Designing a minibinder for a Vibrionaceae cytochrome c domain

The starting design is a 70-residue minibinder whose three helices lie against a cytochrome c domain-containing protein from Vibrionaceae. Every structure here is computed, and every binding outcome is inferred from those structures rather than measured.

Target sequence: MKPLLVLSLTALSICLSHSVKAEQLRGQQLYQSLCTSCHGPKGHGDGIVGKALPEQPGNIYQGLNSWLESEAELIDTVLNGNEGMPAWGSVLSEQEVKLIFTYIEQVNE

Starting binder: MTEEEKEILESIKDVWDELAEKMKKDGQGEKIKLMYELQIEAIESGELDPNTILEDEDVKDDLYEVILNQ

A model of the two together, with the target as the first chain:
């Protein structure tokens, strides 16, 4: 048996496993550390810090499930910010914002 | 606060310090400062549980990888 073939299959399996687990943890970690205090534990815009802000943070979960808004528009809002929310584009990639949104969907199930 | 909660709070401060440095270049300094100050104040007053922000110290290193690798 060729050791190169076995090593290749093993490496691919390990990378796939780590990638999926890391993406799930990254979404949860990013949301909890960066967003929860303002947007609340489930993305409803009801976080304790959010209540102290001049403008109430948005309900992310409602936006994700609205037929009137696209995910792309919500991603752009996170990356570009608005009057009350900083622009996260220098810290978060589009893919990381998608992971955050996936976590919000999961925590509301 | 318990000693564990104090350690988590220091980790939260460290994360926000890195965020402030990174986002300062984009003119986000006042927004980040306000969010940071309000978050710390809420934790110190007991209104916000620091464990909801960082579950444990091991998560901090993973967050730094995300923040610093942009």
């Amino acid at each position: 048996m060729k050791p190169l073939l076995v090593l290749s299959l093993t490496a691919l399996s390990i990378c796939l496993s780590h990638s999926v687990k890391a993406e799930q943890l990254r979404g949860q970690q990013l949301y909890q550390s960066l967003c929860t205090s303002c947007h609340g534990p489930k993305g409803h815009g009801d976080g304790i810090v959010g209540k102290a802000l001049p403008e109430q943070p948005g309900n992310i979960y409602q936006g994700l499930n609205s037929w009137l808004e696209s995910e792309a528009e919500l991603i752009d809002t996170v990356l570009n910010g608005n009057e009350g929310m900083p622009a996260w584009g220098s810290v978060l990639s589009e893919q990381e914002v998608k992971l955050i949104f996936t976590y919000i969907e999961q925590v509301n199930e | 606060m318990t000693e564990e909660e104090k350690e988590i709070l220091e980790s939260i401060k460290d994360v926000w310090d890195e965020l402030a440095e990174k986002m300062k270049k984009d003119g986000q300094g006042e927004k980040i400062k306000l969010m940071y100050e309000l978050q710390i104040e809420a934790i110190e007053s007991g209104e916000l549980d620091p464990n909801t922000i960082l579950e444990d110290e091991d998560v901090k290193d993973d967050l730094y990888e995300v923040i610093l690798n942009q």

The binder's first helix and the start of its second cover a target loop containing Pro86, Trp88 and Val91. Farther along, the second helix meets target Ser37, Val49 and Leu53, while the third rests on target Gln29, Leu30 and Ser33. Replacements are always in the binder, and each mutant is compared with the parent, the best design so far.

1. What does Gln28→Met + Lys31→Tyr do? Prediction: binding is greatly reduced. In the parent, these second-helix residues both touch target Pro86 and hydrogen-bond to the target backbone, at Ala87 and Asn82 respectively. The mutant has no reliable pose, possibly because those bonds are lost.

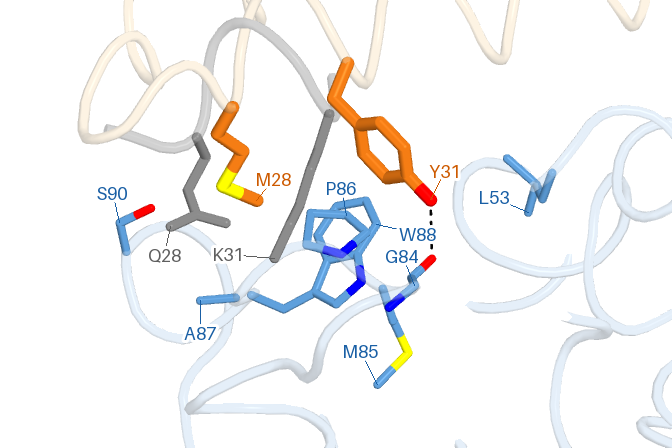
Gln28→Met + Lys31→Tyr near target Pro86 and Ala87, with old side chains gray, new ones orange and target residues blue. Throughout, dashed lines are the polar contacts of just the one model drawn; the text follows the consensus of the predictions, so the two can differ.

2. How does Leu38→Arg + Ile53→Glu fare? Prediction: the mutant binds far more weakly. Binder Leu38 normally lies against target Val49, Ala52 and Leu53, and loop residue Ile53 against target Ser33. No convincing complex forms, perhaps because charges are costly to bury there.

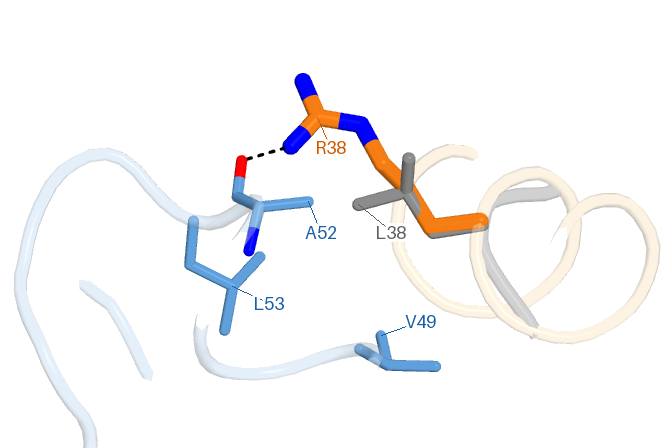
Leu38→Arg beside target Val49, Ala52 and Leu53.

3. What about Ile53→Val + Gln70→Ile? Prediction: the pair weakens binding. The shorter valine only grazes target Ser33. At the binder's tip, isoleucine still touches target Val91 but cannot make glutamine's hydrogen bonds to that residue's backbone and to target Glu96.

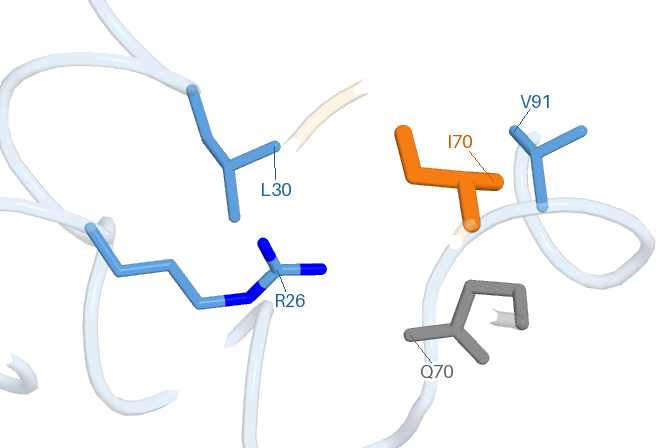
Gln70→Ile near target Arg26, Leu30 and Val91, with the old binder laid onto the new pose.

4. What follows from Leu63→Val in the third helix? Prediction: binding is improved. Leucine presses on target Ser33, whereas valine only brushes it, and binder Leu19 gains contact with target Trp88. The smaller side chain may let the helices settle better. This mutant becomes the parent.

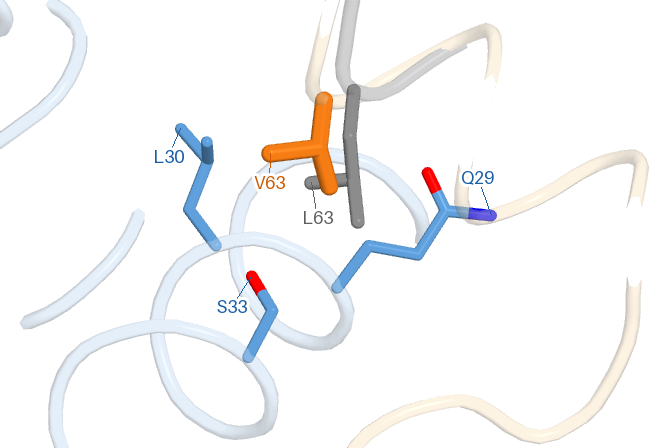
Leu63→Val beside target Gln29, Leu30 and Ser33.

5. How does Leu19→Phe + Val63→Pro compare? Prediction: it is a much weaker binder. No reliable pose emerges. Binder Leu19 nestles among target Leu34, Trp88 and Val91, where a ring may not fit, and proline could also disrupt the third helix.

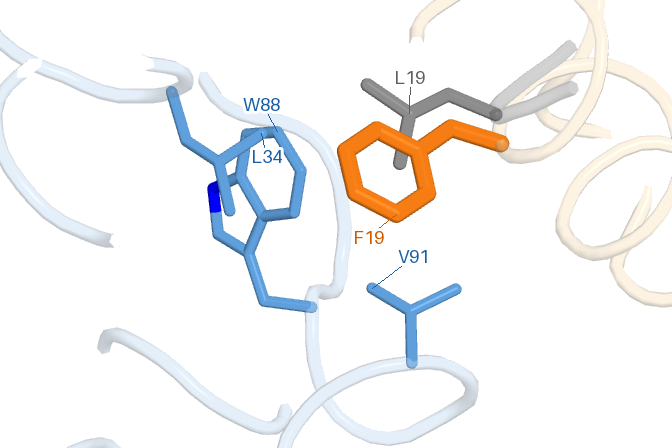
Leu19→Phe among target Leu34, Trp88 and Val91.

6. And Leu19→Phe + Ile53→Val? Prediction: binding is again sharply reduced. The complex is again uncertain. Since mutant 3 keeps a pose with Val53, suspicion falls on binder Phe19, although it is never tested alone.

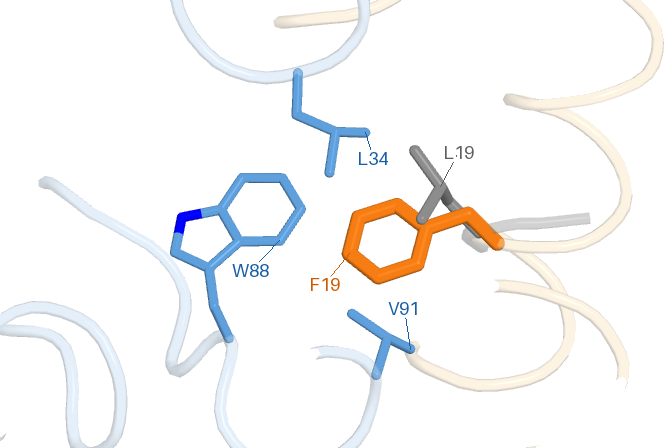
Leu19→Phe with target Leu34, Trp88 and Val91 around it.

7. What does Trp16→Tyr do in the first helix? Prediction: it weakens binding. Tryptophan lightly touches target Ser33, Leu34 and Trp88, while tyrosine hydrogen-bonds to the Ser33 backbone. The new bond may not make up for the loss of the larger ring.

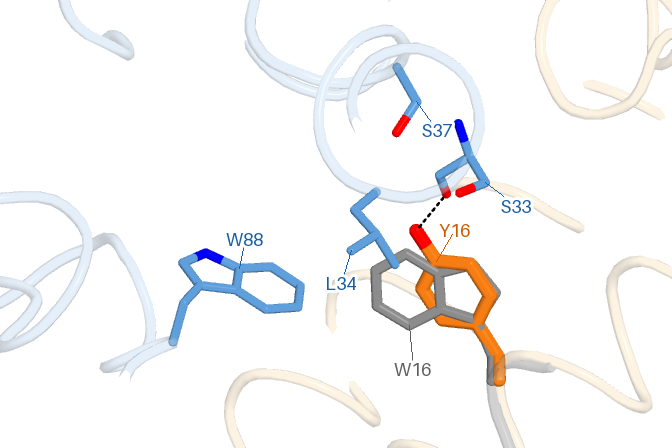
Trp16→Tyr near target Ser33, Leu34 and Trp88.

8. How does the loop replacement Leu48→Gln fare? Prediction: the mutant binds more weakly. Leucine skims target Ser37 and Val49, and glutamine skims target Ile48. Such light contacts explain little, though a polar amide may suit this mostly nonpolar patch poorly.

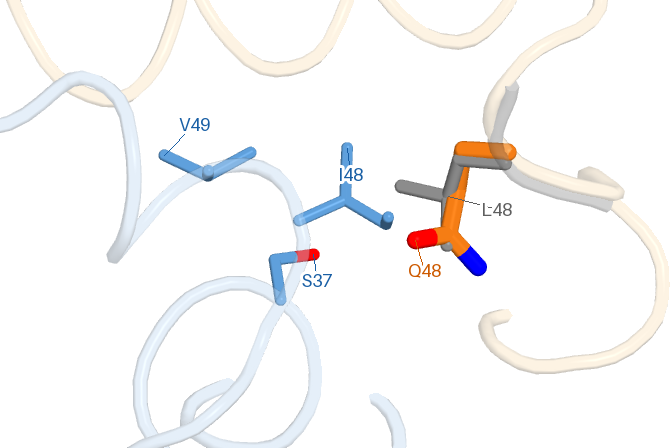
Leu48→Gln near target Ser37, Ile48 and Val49.

9. What happens with Glu65→Pro + Gln70→Leu? Prediction: binding is greatly reduced. Proline gives up a faint contact with target Arg26 and may distort the third helix. Leucine keeps only target Val91, where glutamine also reaches Ser90 and Leu92. Binder Leu19, Leu34 and Ile53 lose contacts too.

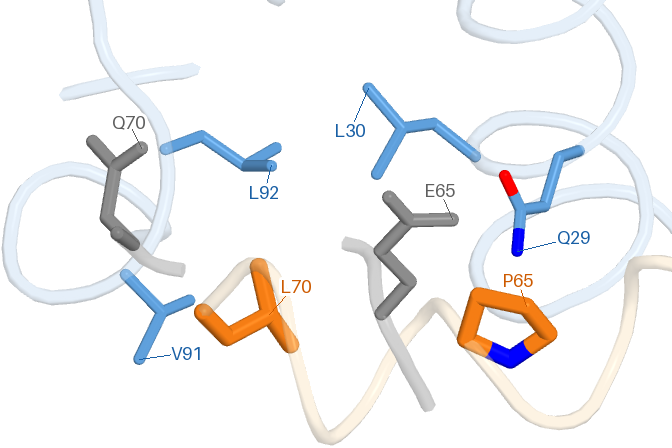
Glu65→Pro + Gln70→Leu near target Gln29, Leu30, Val91 and Leu92, with the old binder laid onto the new pose.

10. What about Lys22→Tyr in the first helix? Prediction: this is a far weaker binder. Tyrosine keeps lysine's contact with target Val91 and adds a hydrogen bond to the target's Ser90 backbone. However, binder Leu19 leaves target Leu34, suggesting that the ring shifts the helix.

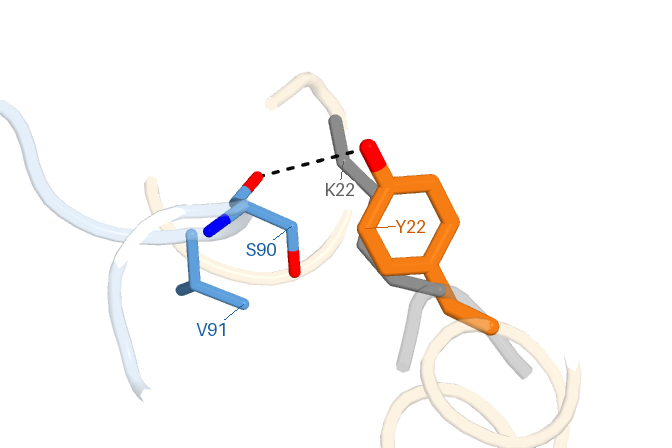
Lys22→Tyr beside target Ser90 and Val91.

11. How does Val59→Trp + Val66→Ile compare? Prediction: it weakens binding severely. Position 59 moves from target Gln29 to Ser33, and position 66 trades target Glu96 for Leu34 and Val91. Binder Leu19, Leu34 and Ile53 each lose a contact, as though added bulk on the third helix displaces the rest.

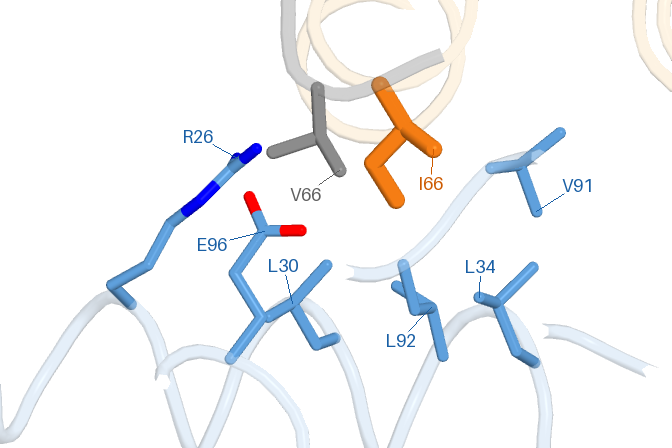
Val66→Ile near target Leu30, Leu34, Val91 and Glu96.

12. What does Val63→Ala do? Prediction: binding is reduced. Alanine still grazes target Ser33 but no longer Gln29, and binder Gln70 loses target Ser90. With valine ahead of both leucine and alanine, this position seems to prefer an intermediate size.

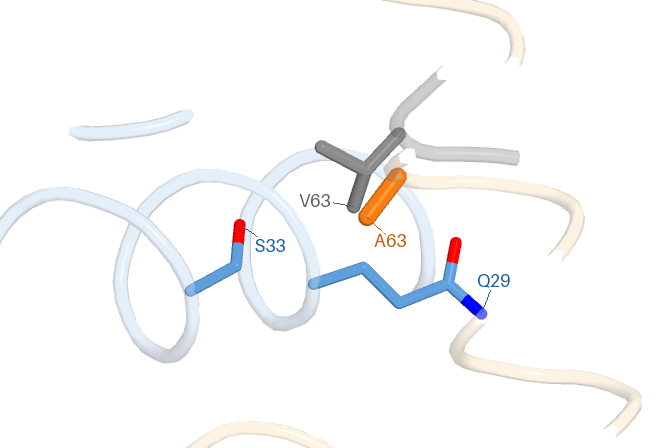
Val63→Ala beside target Gln29 and Ser33.

13. What follows from Thr52→Glu + Val59→Glu? Prediction: the mutant binds more tightly. Binder Glu52, in a loop, brushes target Gln32 and Thr36, while Glu59 keeps valine's contact with target Gln29. These polar surroundings may suit glutamate. Binder Trp16 also gains a hydrogen bond to the target's Ser33 backbone, and Leu48 settles on target Ile48. Both replacements carry forward.

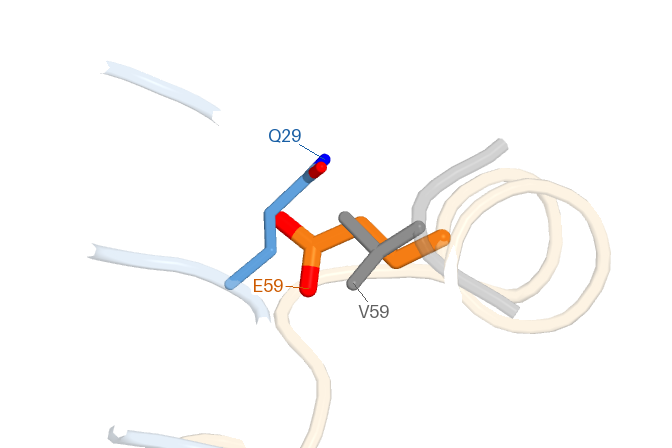
Val59→Glu beside target Gln29.

14. How does Asp26→Ser + Glu57→Pro fare? Prediction: the pair strengthens binding. The contacts do not show why: serine lacks aspartate's hydrogen bond to target Ser90, and position 57 has no lasting contact either way. Proline might stabilize the start of the third helix, where it is usually tolerated. This is the new parent.

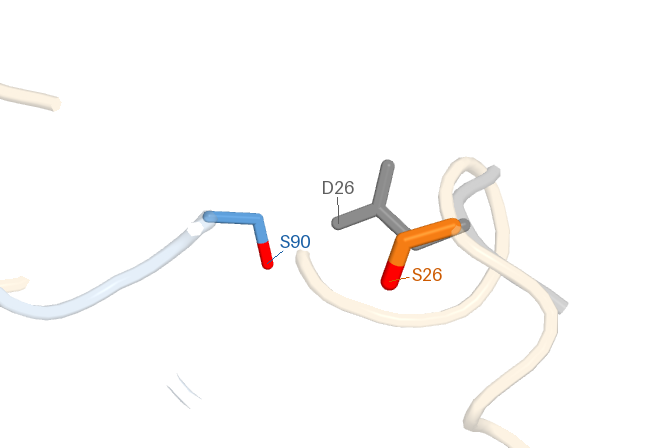
Asp26→Ser beside target Ser90.

15. What about Val15→Leu + Ile32→Val? Prediction: it is a stronger binder. Leucine just reaches target Ser33 from the first helix, while valine keeps target Pro86 but releases Trp88. Binder Ser26 and Gln70 now hydrogen-bond to target Ser90 and Glu96 respectively, hinting at better seating. Neither replacement can be credited alone, and both are kept.

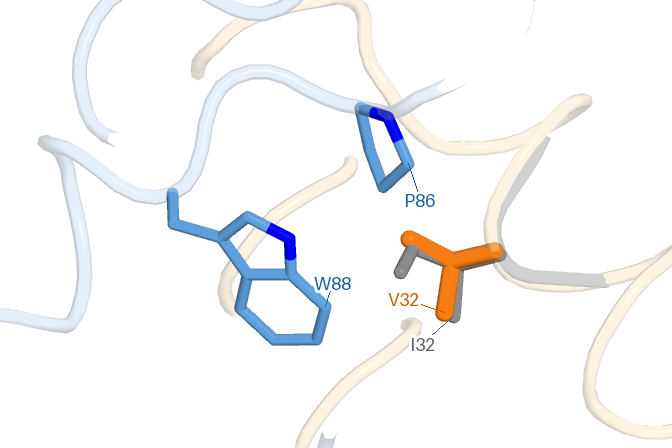
Ile32→Val beside target Pro86 and Trp88.

16. What does Lys60→Phe do in the third helix? Prediction: binding is greatly reduced. Unlike lysine, the ring rests on target Ser33. Yet binder Asp62 loses its hydrogen bond to target Gln29, and Leu19 loses target Leu34, so the ring may act as a wedge.

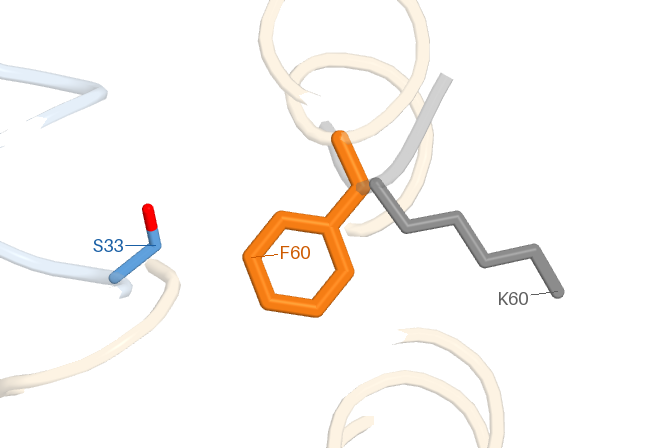
Lys60→Phe beside target Ser33.

17. How does Gln39→Asn + Val66→Ile compare? Prediction: the mutant binds more weakly. The shorter asparagine keeps the hydrogen bond to target Ser37 but no longer reaches Val49. Isoleucine adds target Arg26, while binder Trp16 loses target Ser33 and Leu34, and Met23 loses target Pro86. Either replacement could be responsible.

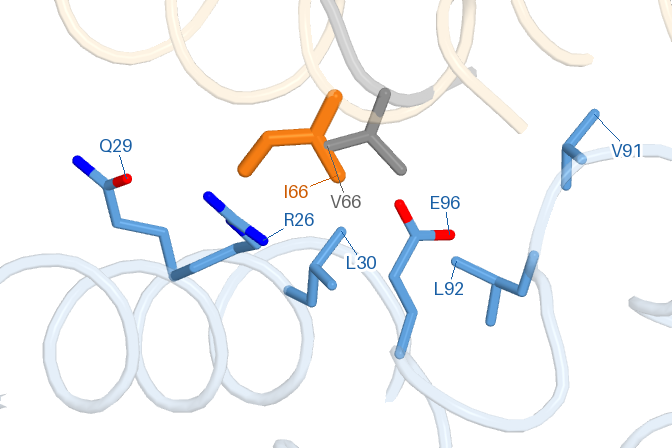
Val66→Ile near target Arg26, Leu30 and Glu96.

The best design overall is mutant 15, which has a confidently modelled interface and is predicted to bind far more tightly than the start. It carries Val15→Leu + Asp26→Ser + Ile32→Val + Thr52→Glu + Glu57→Pro + Val59→Glu + Leu63→Val.

Final binder: MTEEEKEILESIKDLWDELAEKMKKSGQGEKVKLMYELQIEAIESGELDPNEILEDPDEKDDVYEVILNQ

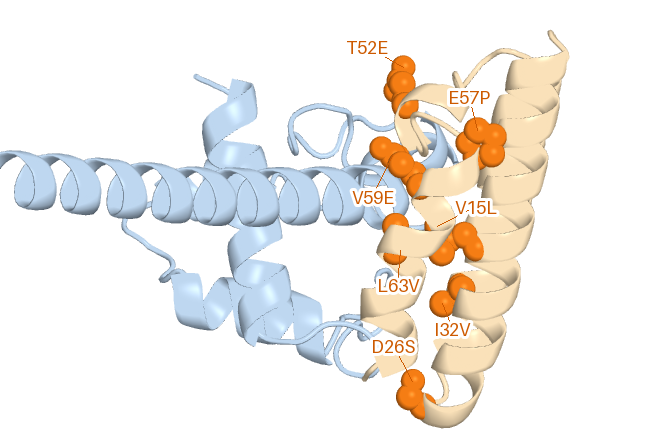
The whole final complex, with the target pale blue, the binder pale orange and side chains that differ from the start as orange spheres.

The predictions favor a closely fitted nonpolar center. Binder Trp16, Leu19, Met23, Val32 and Met35 together cover target Leu34, Pro86, Trp88 and Val91, while binder Leu38 and Leu48 meet the patch around target Ile48 and Val49. On the third helix, modestly sized valines at 63 and 66 appear to suit the surface near target Leu30 and Ser33.

Around that center, the favored designs use hydrogen-bonding side chains. Binder Gln28 and Lys31 reach the target backbone at Ala87 and Asn82. Binder Gln39, Asp62 and Gln70 pair with target Ser37, Gln29 and Glu96 respectively.

The predictions argue against aromatic rings at binder positions 22 and 60. From combined replacements, they also caution against rings at 19 and 59, charges at 38 and 53, prolines inside the third helix, and nonpolar substitutes for Gln28, Lys31 or Gln70. A new contact is not enough to improve predicted binding, especially when established ones are lost.